Shaping a nanobody against a CdiI immunity protein

The starting design is a 115-residue nanobody set against a CdiI immunity protein domain-containing protein from Gammaproteobacteria. Its three CDR loops meet a site formed by target helices and an adjoining loop. Structures and binding effects here are computed, not measured, and may be mistaken.

Target sequence: MNLKEHTERICSLLEHSSYEEEAESIQDMYYKVEHLETNHAERISALENLISRCHPRWLGDYYIAGLSYQEWTNLIASFKKKLLKEIKRSRN

Starting nanobody: QVQLVESGGGLVQAGGSLRLSCAASGFTEEIFIMAWYRQAPGKEREWVAAIPYASDTTKYADSVKGRFTISRDNAKNTVYLQMNSLKPEDTAVYYCYVWTEDDYWGQGTQVTVSA

Predicted structure:
Amino acid sequence: MNLKEHTERICSLLEHSSYEEEAESIQDMYYKVEHLETNHAERISALENLISRCHPRWLGDYYIAGLSYQEWTNLIASFKKKLLKEIKRSRN
Amino acid sequence: QVQLVESGGGLVQAGGSLRLSCAASGFTEEIFIMAWYRQAPGKEREWVAAIPYASDTTKYADSVKGRFTISRDNAKNTVYLQMNSLKPEDTAVYYCYVWTEDDYWGQGTQVTVSA
């Protein structure tokens, strides 16, 4: 699953579980990741903010209908790994 | 050497206010989140409020929403917790927390709210 597909999956799960504000925030940040140049300061800031959401006490605290806690945290961990790879690429 | 230095704790009457501060220094890794946790006697440590380093979006535990405000000053690498309308149930040791790719904890500062 690429970074775009990962973002869409997380946002869909949040929306289905009634966390629309969080989903919209993530979509807004990812829009900057998708549409700004790789080394743009606002793109890097959006990536940093997305990584911060991957904390267990941020995204990990949501109850996701239809997923176990382990399934949800595994998805977040995979998302975090892709975000970290992308931000490191953006700095070099 | 990483340091987290908390201040601002103390004894206050119910309905009162306190402001906690935590100065972070010695970090070579990128900071993603600054937060406050608390631990009351006989209870597990619980998160209270969090603020991403790169955003003003905040998150609060339900028990403190509308009464507590987290903020930060990135120039000083300092996170704050403004605690208003304090209740005896808020009595706890409050810990500063910083998240990079690792977890970092402060020493804690005691907050005691008397009836």
């Amino acid at each position: 699953m690429n970074l775009k597909e990962h973002t869409e999956r997380i946002c869909s799960l949040l929306e289905h579980s009634s966390y629309e504000e969080e989903a919209e925030s993530i979509q807004d940040m990812y829009y900057k990741v998708e549409h700004l140049e790789t080394n743009h300061a606002e793109r890097i800031s959006a990536l940093e903010n997305l990584i911060s959401r991957c904390h267990p006490r941020w995204l990990g605290d949501y109850y996701i209908a239809g997923l176990s806690y382990q399934e949800w945290t595994n998805l977040i961990a995979s998302f975090k790994k892709k975000l970290l790879k992308e931000i490191k690429r953006s700095r070099n | 050497q990483v340091q987290l230095v908390e201040s601002g704790g103390g004894l206050v009457q119910a309905g009162g206010s306190l402001r906690l501060s935590c100065a972070a220094s010695g970090f070579t890794e990128e900071i993603f989140i600054m937060a406050w946790y608390r631990q009351a006697p006989g209870k597990e440590r619980e998160w209270v409020a969090a603020i991403p380093y790169a955003s003003d979006t905040t998150k609060y535990a339900d028990s403190v929403k509308g009464r507590f405000t987290i903020s930060r000053d990135n120039a000083k690498n300092t996170v704050y917790l403004q605690m208003n309308s304090l209740k005896p149930e808020d009595t706890a040791v409050y810990y500063c927390y910083v998240w990079t790719e690792d977890d970092y904890w402060g020493q804690g500062t005691q907050v005691t709210v008397s009836a």

Numbering is sequential along each chain, with no antibody scheme applied. In CDR1, F32 lies against target I51, S52 and L84, and I33 against target S52 and H55. E30 forms a salt bridge with target R91 but also sits near the like-charged target E48. CDR2 residues P52, T57 and K59 gather around target W58. In CDR3, Y97 hydrogen bonds to target H55, and W99 rests on target S52, C54, H55 and K80.

All mutations are in the nanobody. Each variant is built on and compared with the reference, the best design so far.

I33G/Y97N sharply decreases predicted affinity, and no reliable pose emerges. Both original side chains lie against target H55. Glycine has no side chain and asparagine is much shorter than tyrosine, so the pair probably strips away much of the histidine's cover.

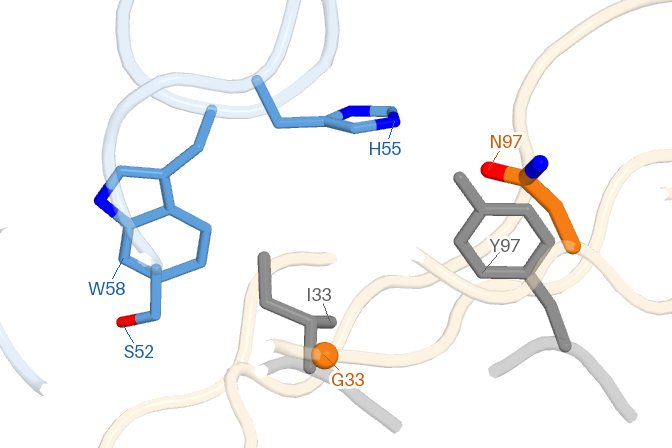
I33G/Y97N beside target S52, H55 and W58, with old side chains in gray, new ones in orange and target residues in blue. Here and below, any dashes link polar atoms that lie close in one sampled model; only those that persist from model to model count as bonds in the text.

With F32L/A50S, predicted affinity decreases greatly, again without a dependable pose. F32 reaches the nonpolar target residues I51 and L84, whereas A50 only grazes target W58. Losing the aromatic ring is a plausible cause, but the serine may contribute too.

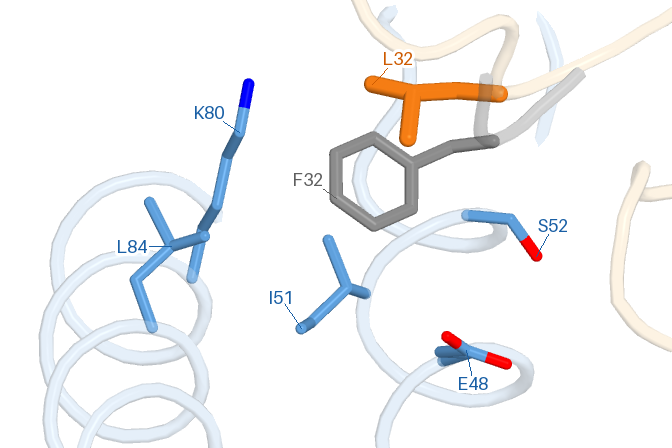
F32L with target E48, I51, S52, K80 and L84.

Y97E increases predicted affinity. Glutamate keeps the hydrogen bond to target H55, for which a carboxylate is a natural partner, but gives up the ring's packing. Other contacts shift: I33 reaches target W58 and the T100 backbone bonds to target K80, while P52 and W99 leave target S52. The benefit may lie partly in this resettling. The variant becomes the reference.

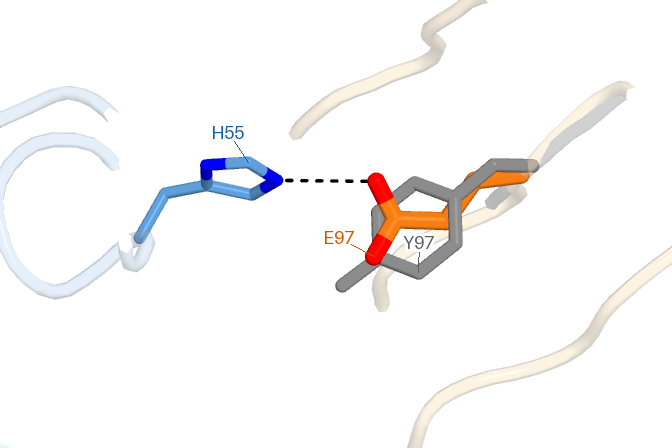
Y97E and target H55, with the old binder laid onto the new pose.

A54S/T57D leaves predicted affinity essentially unchanged. S54 adds a hydrogen bond to target E48, and D57 forms a salt bridge with target R53 where threonine merely brushed target W58. Polar groups must shed water to pair up, which may cancel the benefit. The reference stays.

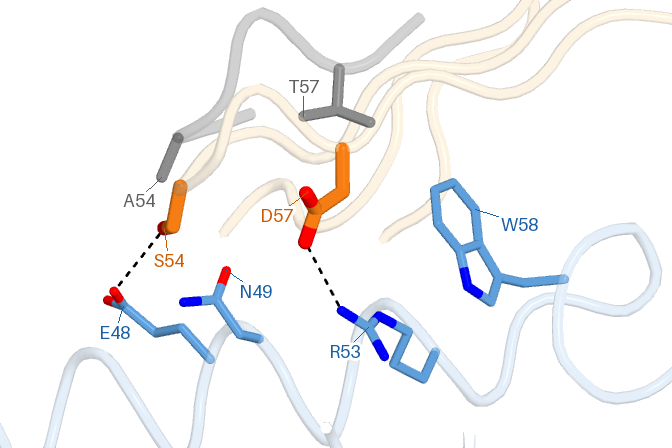
A54S/T57D among target E48, N49, R53 and W58.

For I33Y, the result is a large decrease in predicted affinity. Tyrosine still lies on target H55 and W58 and adds a hydrogen bond to the histidine, but loses isoleucine's contact with target S52. K59 also switches its backbone bond from target R57 to W58. The larger ring may fit poorly among these neighbors, although the contacts hardly account for so large a loss.

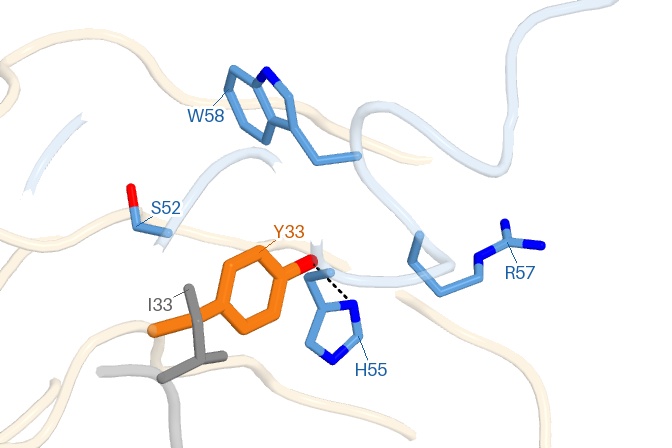
I33Y with target S52, H55, R57 and W58.

Combining E30I/E97Y decreases predicted affinity steeply. Isoleucine still touches target E48 and R91 and removes the close approach of two negative charges, but it cannot form the salt bridge to R91. Y97 bonds to target H55 as glutamate did. The bridge may be worth more than the repulsion costs, though this variant also undoes the earlier gain at position 97.

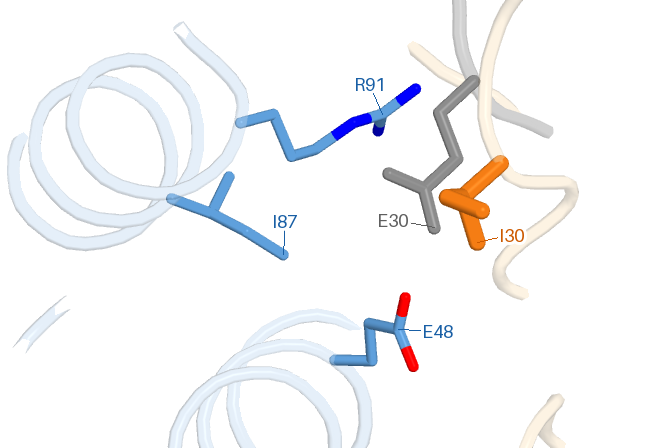
E30I near target E48, I87 and R91.

Predicted affinity decreases with F32Y/P52I/D102T. Where phenylalanine covered target E48, I51 and L84, tyrosine touches only target S52, perhaps because its hydroxyl is ill suited to the nonpolar patch. I52 extends proline's contact with target W58 to N49 and S52, and position 102 has no stable contact either way. The bonds from E97 to target H55 and from T100 to target K80 also disappear, so no single cause stands out.

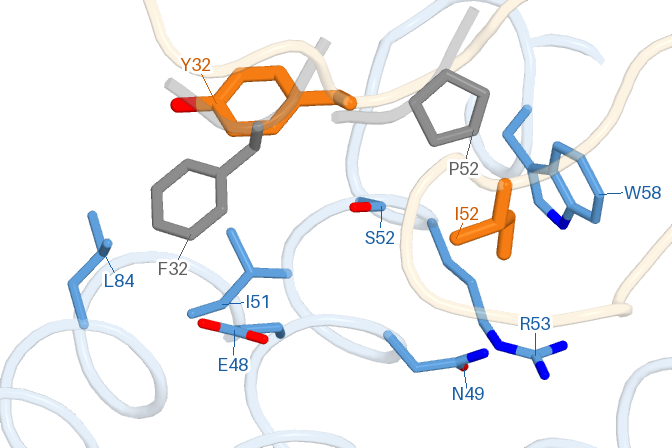
F32Y/P52I with target E48, I51, S52, W58 and L84.

I33Y/P52L/E97Y brings an increase in predicted affinity and becomes the reference. Leucine spans target S52, R53 and W58, where proline reached only W58. Y33 lies on target H55 and W58, Y97 both bonds to and packs against H55, and K59 gains a bond to target Y62.

I33Y was harmful alone, so its effect evidently depends on its neighbors. One possibility is that L52 supplies the contact with target S52 that Y33 gives up, while the two tyrosines together enclose the histidine.

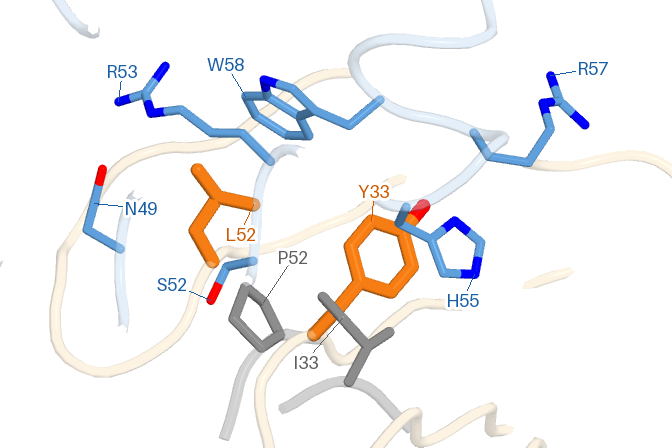
I33Y/P52L with target S52, R53, H55 and W58.

E30D/L52N causes a marked decrease in predicted affinity. Aspartate keeps the bridge to target R91 and the unfavorable proximity to target E48, but no longer packs on E48. Asparagine trades leucine's three packing partners for a hydrogen bond to target S52, while the F32 backbone loses its own bond to that serine. A polar amide is probably a poor substitute for nonpolar surface beside target W58, though the shorter acid may also matter.

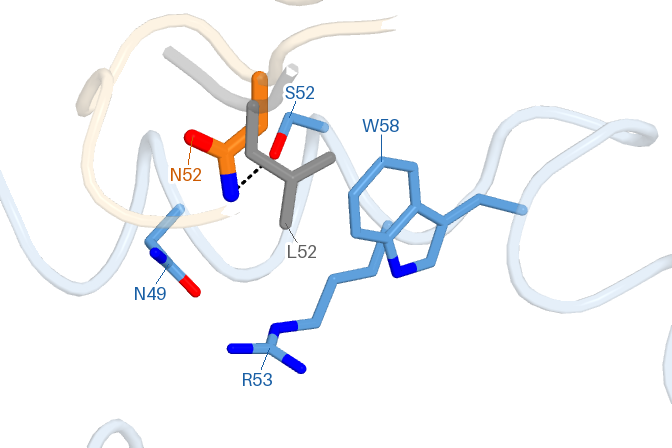
L52N with target N49, S52, R53 and W58.

With T57D/W99M, predicted affinity increases. D57 stays on target W58 and adds a salt bridge to target R53. The slimmer, more flexible methionine keeps tryptophan's contacts with target H55 and K80 but leaves target C54. Y33 now bonds to the backbone of target R57, and the T100 backbone regains target K80. The same salt bridge brought no net gain alongside A54S, so it cannot simply be given the credit. Both mutations pass into the reference.

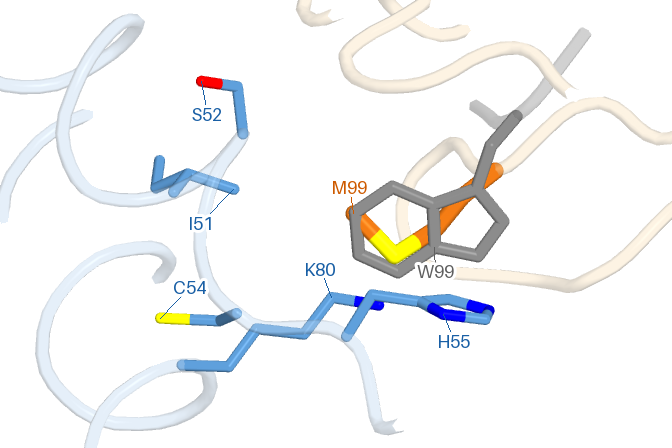
W99M with target I51, S52, C54, H55 and K80.

Y33E/L52N/E101T decreases predicted affinity severely and leaves the pose uncertain. It replaces both Y33 and L52, which cover target W58, with polar residues. It also removes E101, which in the reference rests on target L84 and pairs with target K88. Any of these losses could contribute.

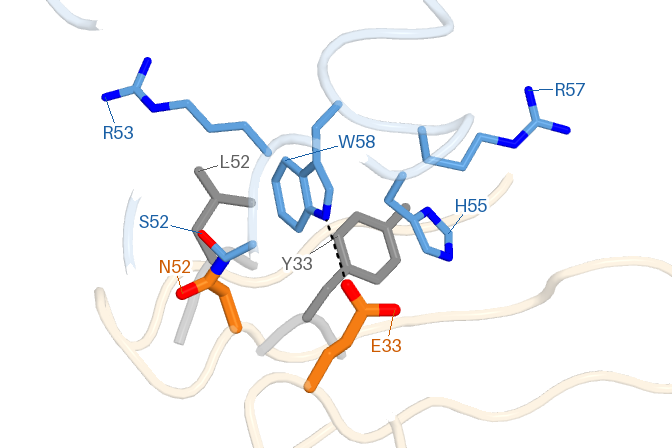
Y33E/L52N with target S52, R53, H55, R57 and W58.

A large decrease in predicted affinity follows L52P/T58I, whose placement cannot be modelled reliably. T58 only skims target W58, while L52 packs on target S52, R53 and W58. Proline was tolerated beside I33, but Y33 with P52 has now fared badly twice. This suggests that the tyrosine relies on leucine, although T58I may share the blame.

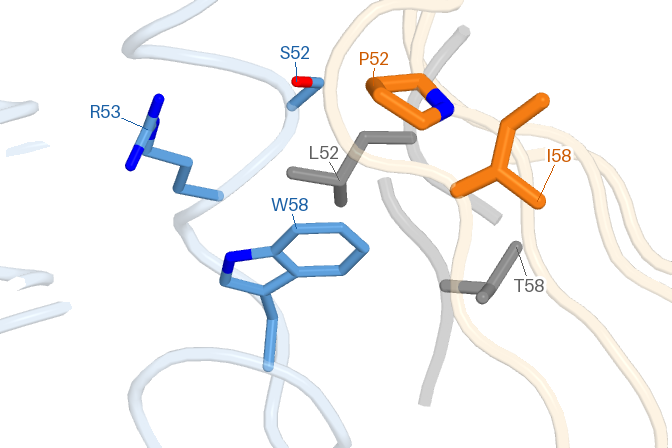
L52P/T58I with target S52, R53 and W58.

For L52A/D57N/T58I, predicted affinity decreases substantially. Alanine scarcely reaches target S52 and W58, and neutral asparagine stays on W58 but loses the bridge to target R53. Position 58 remains marginal. The bonds from Y33 to target R57 and from K59 to target Y62 vanish too, consistent with a general loosening around the target's loop.

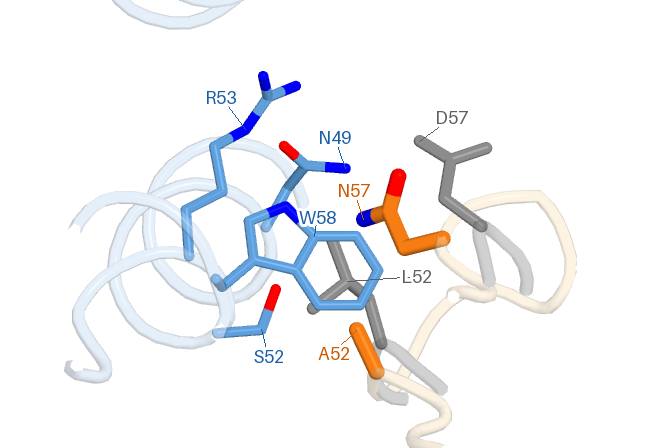
L52A/D57N with target N49, S52, R53 and W58.

M99E/E101L strongly decreases predicted affinity. E99 gains a salt bridge to target K80 but gives up methionine's packing there and on target H55. L101 keeps the contact with target L84 but loses the bridge to target K88, and the T100 backbone bond to K80 breaks. The likely lesson is that the order matters, with nonpolar bulk better placed at 99 and the acid at 101.

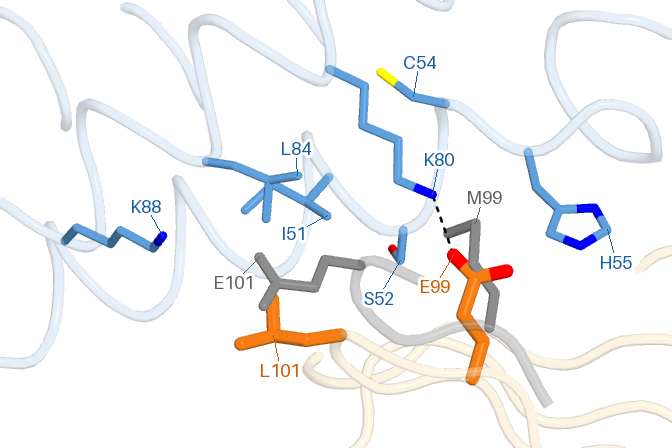
M99E/E101L with target H55, K80, L84 and K88.

Y53V increases predicted affinity and becomes the reference. Neither tyrosine nor valine makes a lasting contact with the target, so the contacts do not explain the gain. An indirect effect on the shape of CDR2 is possible.

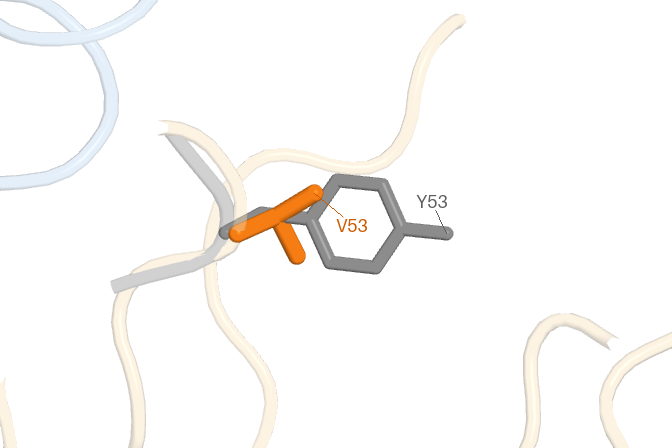
Y53V, with no target residue close enough to be drawn.

With L52M, predicted affinity decreases sharply. Methionine retains leucine's contacts with target S52 and W58 and also reaches target R53, yet the bonds from Y33 to target R57 and from K59 to target Y62 are lost. Nonpolar character alone is therefore not enough. Leucine's shorter, branched shape may let its neighbors settle more favorably.

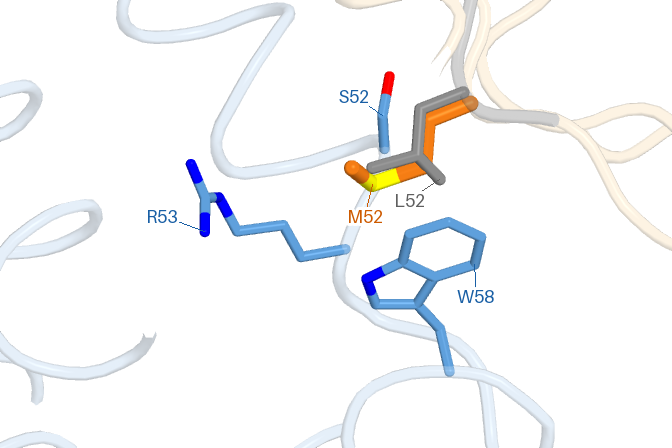
L52M with target S52, R53 and W58.

The best design overall carries I33Y/P52L/Y53V/T57D/W99M, with position 97 back at its original tyrosine. Its predicted affinity is far higher than that of the start, and its interface is modelled with confidence.

Final nanobody: QVQLVESGGGLVQAGGSLRLSCAASGFTEEIFYMAWYRQAPGKEREWVAAILVASDDTKYADSVKGRFTISRDNAKNTVYLQMNSLKPEDTAVYYCYVMTEDDYWGQGTQVTVSA

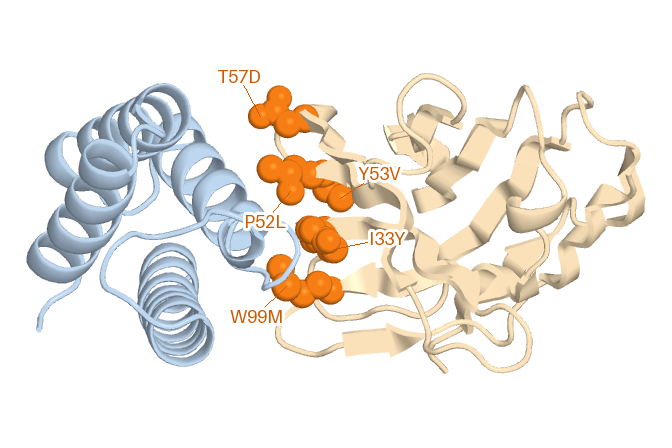
The whole final complex, with the target in pale blue, the nanobody in pale orange and side chains that differ from the start as orange spheres.

The predictions favor a binder that covers target H55 and W58 closely. Tyrosine at 33 serves this purpose when accompanied by leucine at 52 and tyrosine at 97, and position 97 offers H55 a hydrogen bond. Phenylalanine at 32 suits the patch around target I51 and L84, and methionine at 99 fits against target H55 and K80. Valine is preferred to tyrosine at 53, although it has no steady contact. Around this center, the favored design places acids at 30, 57 and 101 opposite target R91, R53 and K88, while K59 bonds to the backbone of target W58 and to target Y62.

The predictions argue against small or strongly polar replacements at 33 and 52, methionine at 52, changes to F32, and trading close packing or existing salt bridges for a new polar contact. Much of this evidence comes from combined mutations, so it supports these groups of side chains more firmly than any one member.